Editing an antibody Fv against SdhE

The starting design was an antibody Fv modelled on the FAD assembly factor SdhE from Candidatus Deianiraea vastatrix. All structures and binding outcomes here came from computation, and none was measured.

Target: MDDKVKKLIYQSSHRGCKETDFLLTNFAQENCINMSERELKVYEEFLSENDWDIYNWIVTNSNYEERYSFIIRGIYNNINVQKL

Starting design: VH: DVQLQESGPSLVKPSQTLSLTCSVTGDSMKPLFLSWIRKFPGNRLEYMGFVYINGITDYNPSLKSRISITRDTSKNQYYLDLNSVTTEDTATYYCANMMQGYWGQGTLVTVSA VL: DIVLTQSPATLSVTPGNSVSLSCRASQSVGSDLHWYQQKSHESPRLLIKYASTLLSGIPSRFSGSGSGTDFTLSINSVETEDFGMYFCQQDSGDTKTFGGGTKLEIK

In silico complex, binder last:
Amino acid sequence: MDDKVKKLIYQSSHRGCKETDFLLTNFAQENCINMSERELKVYEEFLSENDWDIYNWIVTNSNYEERYSFIIRGIYNNINVQKL
Amino acid sequence: DVQLQESGPSLVKPSQTLSLTCSVTGDSMKPLFLSWIRKFPGNRLEYMGFVYINGITDYNPSLKSRISITRDTSKNQYYLDLNSVTTEDTATYYCANMMQGYWGQGTLVTVSA
Amino acid sequence: DIVLTQSPATLSVTPGNSVSLSCRASQSVGSDLHWYQQKSHESPRLLIKYASTLLSGIPSRFSGSGSGTDFTLSINSVETEDFGMYFCQQDSGDTKTFGGGTKLEIK
């Protein structure tokens, strides 16, 4: 596994805010290995955003930059089945 | 547009289990995380824990041997059970979605013989 | 646990004057520090998230600053509706913790 991929998976689950850790961990573990170099760079920039913004973007599926769409939609779709 | 409401007994005897319900209403999506926080006499706040929508929990280590937070997503209800209470558990109990800033009005629970 | 120490415990102020409330963390929390207001018989109300971001609907006389271990909530030109308890809360450690609070009261 690429060292950058390992680093990003670690950062996704060790942010401090446990709510955001819970939302990001599975997505990172399942998806980072398959991201292109461009997508990994975008994901790294996404992880620099604050936990409040990340949380609300995911739960509303709205108000995020378009470049983050593959992240937010991926997580949002995974949790939508539990809304029913 | 999301409303949280705590309910349950206002008086519990020492050594019993304190059981509270948080009801969630409104036309928004269900909260992904539902937290319980309590305020002691003297205005000290303590985070107790949360439950994630899939049932996985996070508990304050100081309470982990006595606390259980569960949910029934079909009823939009969340539950707090705190076992083996003492008078030191007397507090106002709140349910909240802390990341979105929604709090219930709180319910005072007195633990007294 | 990360201990948050708020000072002063009580702050008496005449409406119209400005105040600053301090929150000091026992170890760095980065910017994962939030401020709540709680008036008598009400639930806590989130004012400021992530050290300095003011929530929608909160008056602009409130502001937050700081990072790491030292944080400040400032209220410019205190109004009578501002009296009550103020708590800081961190979201960086093994569990969330709150400060002991500062009571803002009329002088």

Numbering runs sequentially along each chain rather than by an antibody scheme. Binder residues are marked VH or VL, and unmarked residues belong to the target.

VH Phe33, Phe50 and Tyr52 gathered around Phe22 on a target helix, while VH Met99 lay against Cys17, Glu19, Trp52 and Tyr55. VH Asp58 formed a salt bridge with Lys18, and VL Lys96 formed one with Glu19. CDR-L2 and the adjoining framework covered Trp52, and CDR-H1 reached Lys83 near the target's C-terminus. Each candidate was built on and compared with the incumbent, the best design up to that point.

1. VH Phe33→Ile, in CDR-H1, was predicted to be severely damaging. The phenyl ring had rested against Glu19, Phe22, Leu23 and Tyr55, and without it no reliable pose emerged. A smaller, branched side chain probably could not span this largely hydrophobic patch. The starting design stayed.

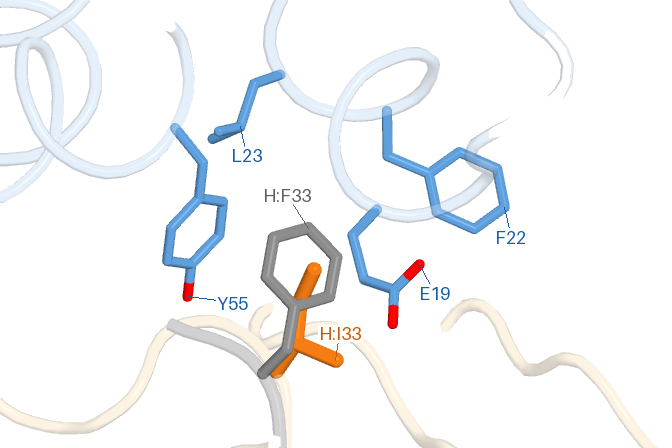
VH Phe33→Ile beside Glu19, Phe22, Leu23 and Tyr55, with the old side chain gray, the new one orange and target residues blue. In every panel, a dashed line is a polar contact in that particular model; the description keeps to bonds found in a majority of the models.

2. VH Ile53→Asn, in CDR-H2, was predicted to be neutral. Isoleucine had leaned on Gln82, whereas asparagine only grazed Ile79 and Lys83. The original contact apparently contributed little, and the edit was not kept.

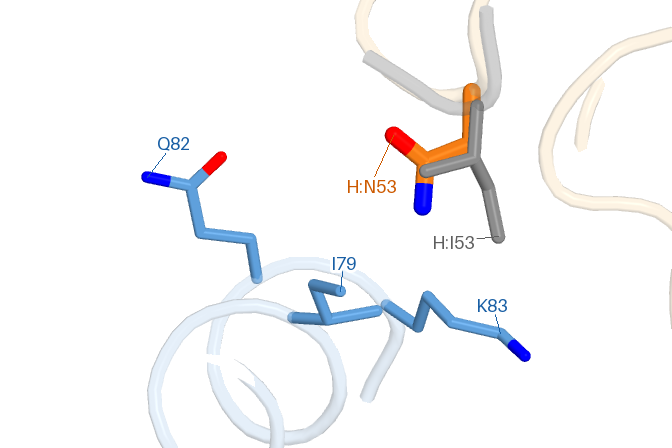
VH Ile53→Asn with target Ile79, Gln82 and Lys83.

3. VH Leu32→Gly, VH Phe33→Trp, VL Leu55→Phe and VL Asp94→Trp together were predicted to diminish binding sharply. The complex could not be placed with confidence, so the new contacts were unknown. Glycine removed the side chain that had met Val59 and Ile79, and tryptophan may have crowded the Phe22 patch. The VL edits put rings where leucine had touched Trp52 and aspartate had made a backbone hydrogen bond to Lys18. No single edit could be blamed, and all were dropped.

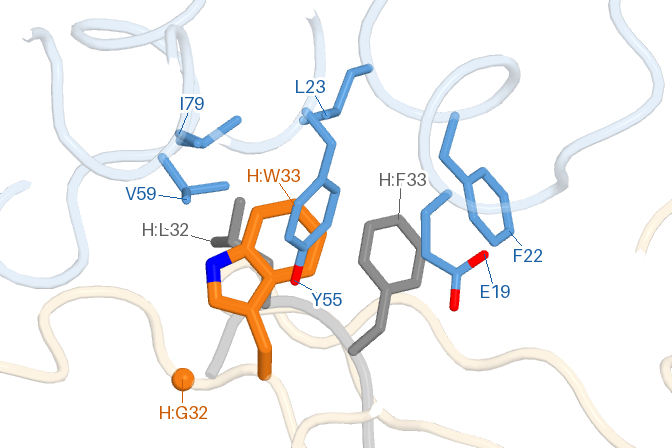
VH Phe33→Trp and VH Leu32→Gly with target Glu19, Phe22, Leu23, Tyr55, Val59 and Ile79.

4. With VH Ser35→Asp, VH Ile56→Leu, VH Gly101→Ser and VL Asp91→Ser, predicted affinity was lower. In CDR-L3, serine removed a negative charge near Glu19 but gave up the packing and backbone hydrogen bond with Cys17. Meanwhile VH Asp35 brought a new negative charge close to Glu19. VH Leu56 still met Phe22, and VH 101 remained out of steady contact. Repulsion and the lost loop contact were both plausible costs, and the incumbent stood.

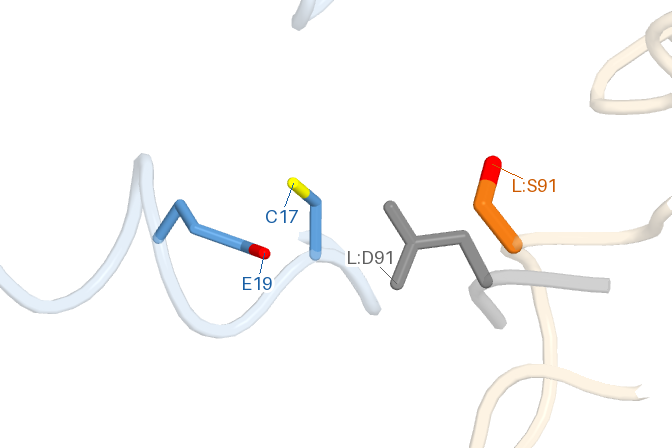
VL Asp91→Ser with target Cys17 and Glu19.

5. VH Ser35→Ala alone, in CDR-H1, underperformed in silico. Serine's faint contact with Glu19 disappeared, as did the backbone hydrogen bond between VL Asp91 and Cys17, although VL Tyr50 gained contact with Trp52. A small, uncharged hydroxyl may suit this spot beside a carboxylate, which would also fit the previous candidate. Serine was retained.

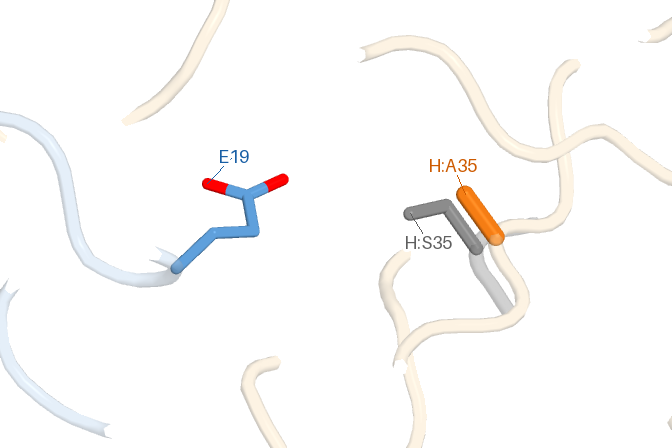
VH Ser35→Ala near target Glu19.

6. VH Gln100→Glu, in CDR-H3, was predicted to boost binding. Glutamine had simply rested against Tyr55, while glutamate kept that contact and added a hydrogen bond. A carboxylate is a good acceptor for a tyrosine hydroxyl, which likely explained the gain. This candidate became the incumbent.

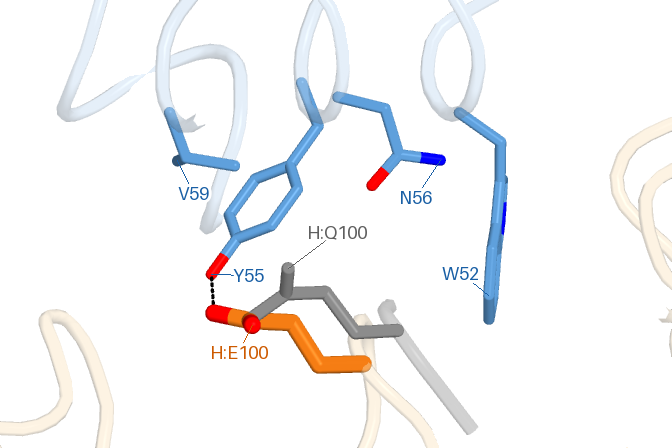
VH Gln100→Glu with target Trp52, Tyr55, Asn56 and Val59.

7. The combination of VH Phe50→Arg, Tyr52→Val, Asp58→Trp and Met99→His was predicted to be strongly deleterious. No dependable pose was obtained. The edits removed two CDR-H2 rings from Phe22, the salt bridge to Lys18, and the flexible methionine that had touched both Trp52 and Tyr55. Arginine also put a positive charge where phenylalanine had met Lys18. Any of these could have mattered, and none was carried forward.

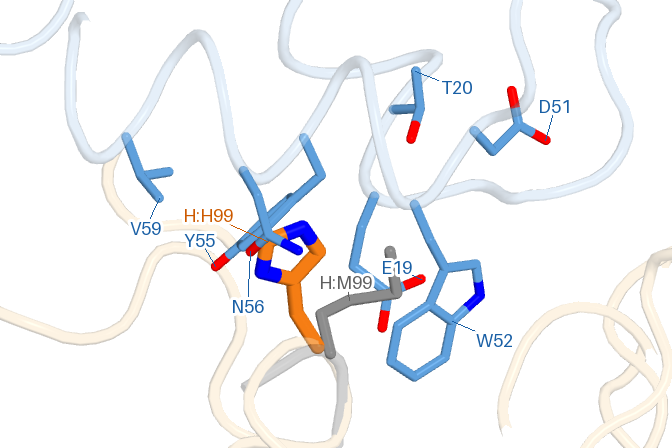
VH Met99→His, laid onto the earlier design's pose, with target Glu19, Thr20, Asp51, Trp52, Tyr55, Asn56 and Val59.

8. For VL Ser31→Asn, in CDR-L1, predicted affinity was lower. Serine had made no lasting contact, and asparagine merely brushed Asn50. Elsewhere, VL Lys49 traded its contact with Trp52 for a salt bridge to Asp53, and CDR-H3 gained hydrogen bonds to Tyr55 and Asn56. These contacts did not explain the decline. The edit was discarded.

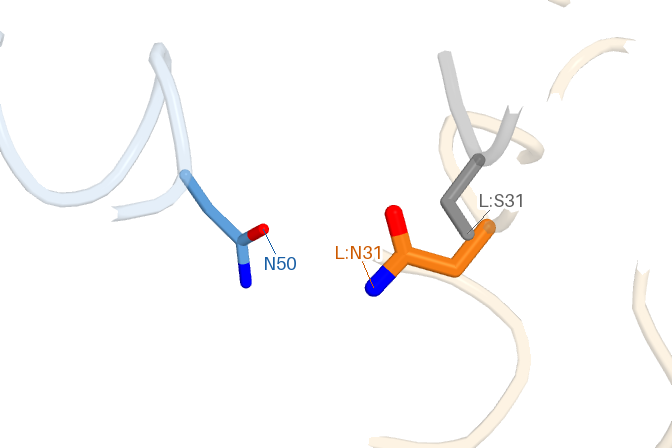
VL Ser31→Asn near target Asn50.

9. VH Ile53→Leu was predicted to be tolerated, with no clear change in binding. In this incumbent isoleucine lay against Lys83, and leucine reached Gln82 as well. The wider contact at the edge of the site brought no evident advantage, so isoleucine stayed.

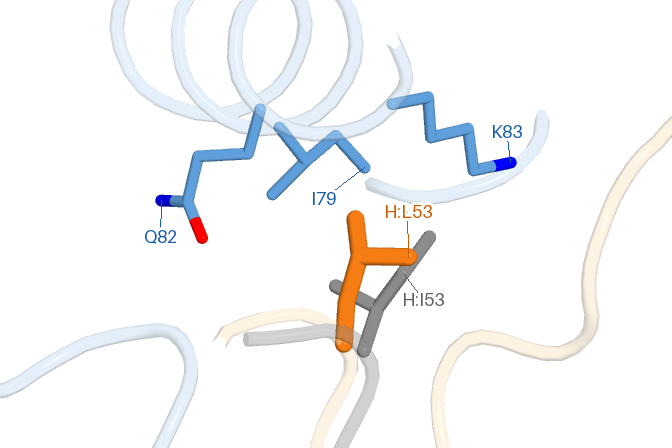
VH Ile53→Leu with target Ile79, Gln82 and Lys83.

10. Paired in CDR-H1, VH Met29→Ser and Lys30→Thr outperformed the incumbent in silico. Methionine had packed against Lys83 and lysine had only skimmed it, while both replacements touched it lightly. No added contact accounted for the gain, though removing a positive charge near Lys83 may have helped. The pair was carried forward.

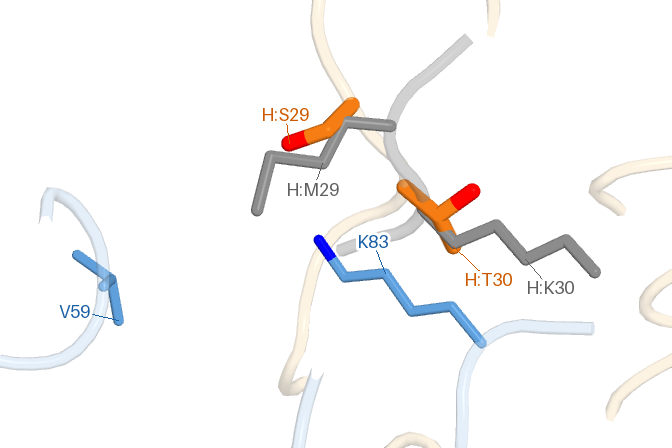
VH Met29→Ser and Lys30→Thr with target Val59 and Lys83.

11. VH Tyr52→Phe with VH Asp58→Tyr, both in CDR-H2, was predicted to diminish binding. Phenylalanine kept the contacts with Phe22 and Leu23. VH Tyr58 still lay along Lys18 but lacked aspartate's salt bridge and its contact with Phe22. VL Asp94 lost its backbone hydrogen bond to Lys18, although VL gained contacts around Trp52. The cost could not be divided between the missing hydroxyl and the missing charge, and the incumbent was unchanged.

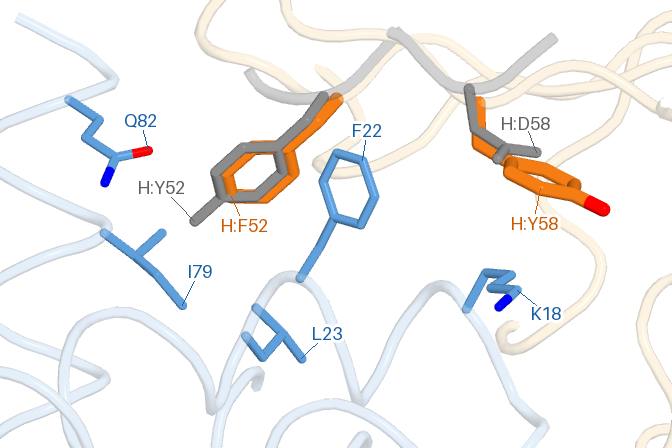
VH Tyr52→Phe and Asp58→Tyr with target Lys18, Phe22, Leu23, Ile79 and Gln82.

12. VH Leu32→Ile, Leu34→Trp, Ile56→Asp and Asp58→Tyr were jointly predicted to be beneficial. VH Ile32 preserved the hydrophobic contact with Val59 and Ile79, VH Trp34 made no steady target contact, and VH Asp56 largely withdrew from Phe22. VH Tyr58 again gave up the salt bridge, so that bond appeared dispensable in this setting. VH Asn97 gained a hydrogen bond to Tyr55, VH Met99 gained a backbone one to Asn56, and VL His34 met Trp52. CDR-L3 lost its backbone bonds to Cys17 and Lys18. The same CDR-H3 bonds had appeared in candidate 8, so they were unlikely to be the whole explanation. The set entered the incumbent, with no edit individually credited.

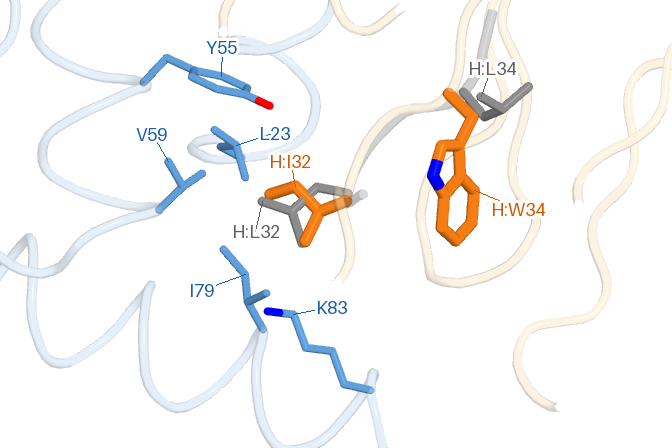
VH Leu32→Ile and Leu34→Trp with target Leu23, Tyr55, Val59, Ile79 and Lys83.

13. VH Tyr58→Glu together with VL Gly93→Gln was predicted to be deleterious. Glutamate touched Lys18 and Phe22 without restoring a salt bridge, and glutamine in CDR-L3 stayed as marginal to Gly16 as glycine had been. VL Asp91 regained its backbone bond to Cys17, but VH Met99 lost its hold on Trp52 and Asn56, and VL His34 left Trp52. Loosening around Trp52 may have been the cost. Neither edit was kept.

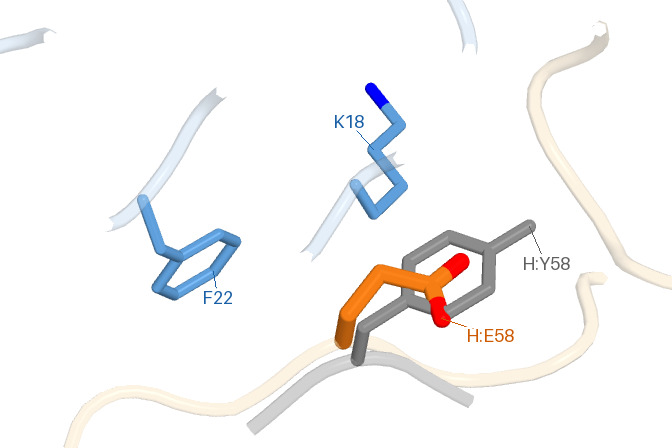
VH Tyr58→Glu with target Lys18 and Phe22.

14. With VH Ile53→Leu on the current incumbent, predicted affinity was higher. Isoleucine had met only Lys83, while leucine spread across Ile79, Gln82 and Lys83. VL Tyr50 also gained a hydrogen bond to the Asp51 backbone. The same edit had been neutral in candidate 9, where it did not pack against Ile79, so the intervening edits may have let it reach this hydrophobic side chain. Leucine was adopted.

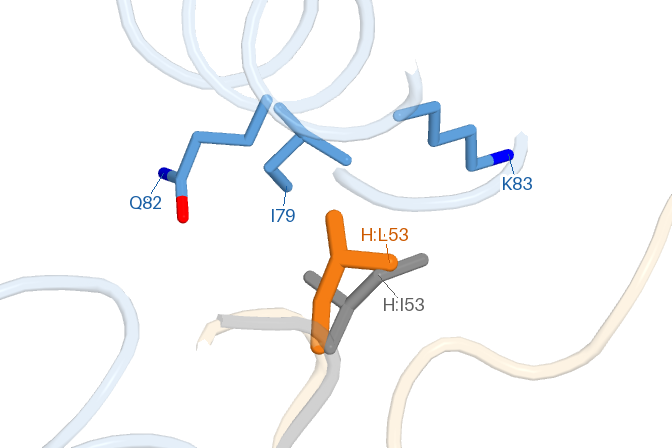
VH Ile53→Leu beside target Ile79, Gln82 and Lys83.

15. VH Glu100→Met underperformed in silico. Methionine lay against Tyr55 and Val59, and VH Ile32 gained contact with Tyr55, but glutamate's hydrogen bond was gone. VL Asp94 also lost a backbone bond to Gly16 and moved away from the like charge of Asp21. Read with candidate 6, this suggested that the bond to Tyr55 was worth more than extra nonpolar contact. Glutamate stayed.

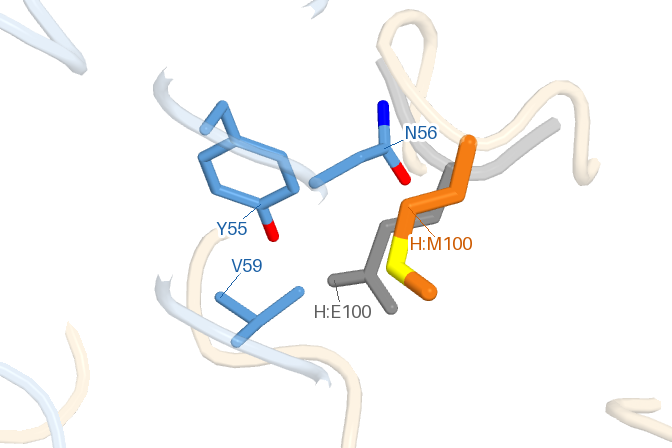
VH Glu100→Met with target Tyr55, Asn56 and Val59.

Candidate 14 was the best design overall, with a confidently modelled interface and a predicted affinity far higher than the start's. It carried VH Met29→Ser, Lys30→Thr, Leu32→Ile, Leu34→Trp, Ile53→Leu, Ile56→Asp, Asp58→Tyr and Gln100→Glu, with VL unchanged.

Final design: VH: DVQLQESGPSLVKPSQTLSLTCSVTGDSSTPIFWSWIRKFPGNRLEYMGFVYLNGDTYYNPSLKSRISITRDTSKNQYYLDLNSVTTEDTATYYCANMMEGYWGQGTLVTVSA VL: DIVLTQSPATLSVTPGNSVSLSCRASQSVGSDLHWYQQKSHESPRLLIKYASTLLSGIPSRFSGSGSGTDFTLSINSVETEDFGMYFCQQDSGDTKTFGGGTKLEIK

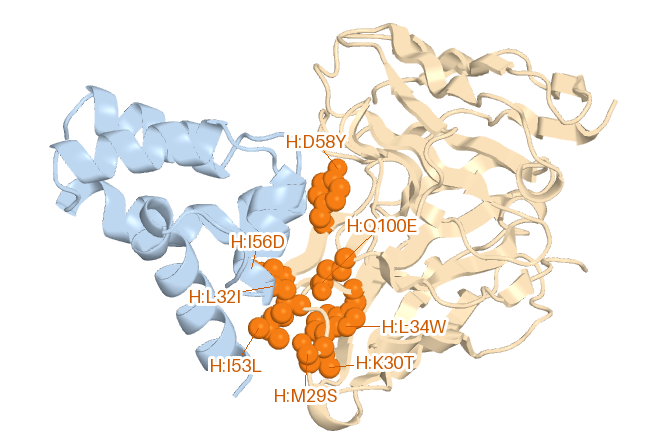
The whole final complex, with the target pale blue, the binder pale orange and side chains that differ from the start as orange spheres.

The predictions favored an aromatic cluster around Phe22, with the clearest evidence for phenylalanine at VH 33, supported by VH Phe50 and Tyr52. They favored a carboxylate at VH 100 to bond with Tyr55, serine at VH 35 beside Glu19, and leucine at VH 53 once it could reach Ile79. Small polar residues at VH 29 and 30 were favored as a pair. The best model also kept an aliphatic side chain at VH 32 against Val59 and Ile79, VH Met99 and several VL residues around Trp52, and VL Lys96 paired with Glu19, though none of these was tested alone. A salt bridge to Lys18 appeared optional. The predictions argued against replacing the VH 33 ring with a smaller side chain, trading the Tyr55 hydrogen bond for nonpolar bulk, or rebuilding several central contacts at once, and more tentatively against an acid at VH 35 next to Glu19.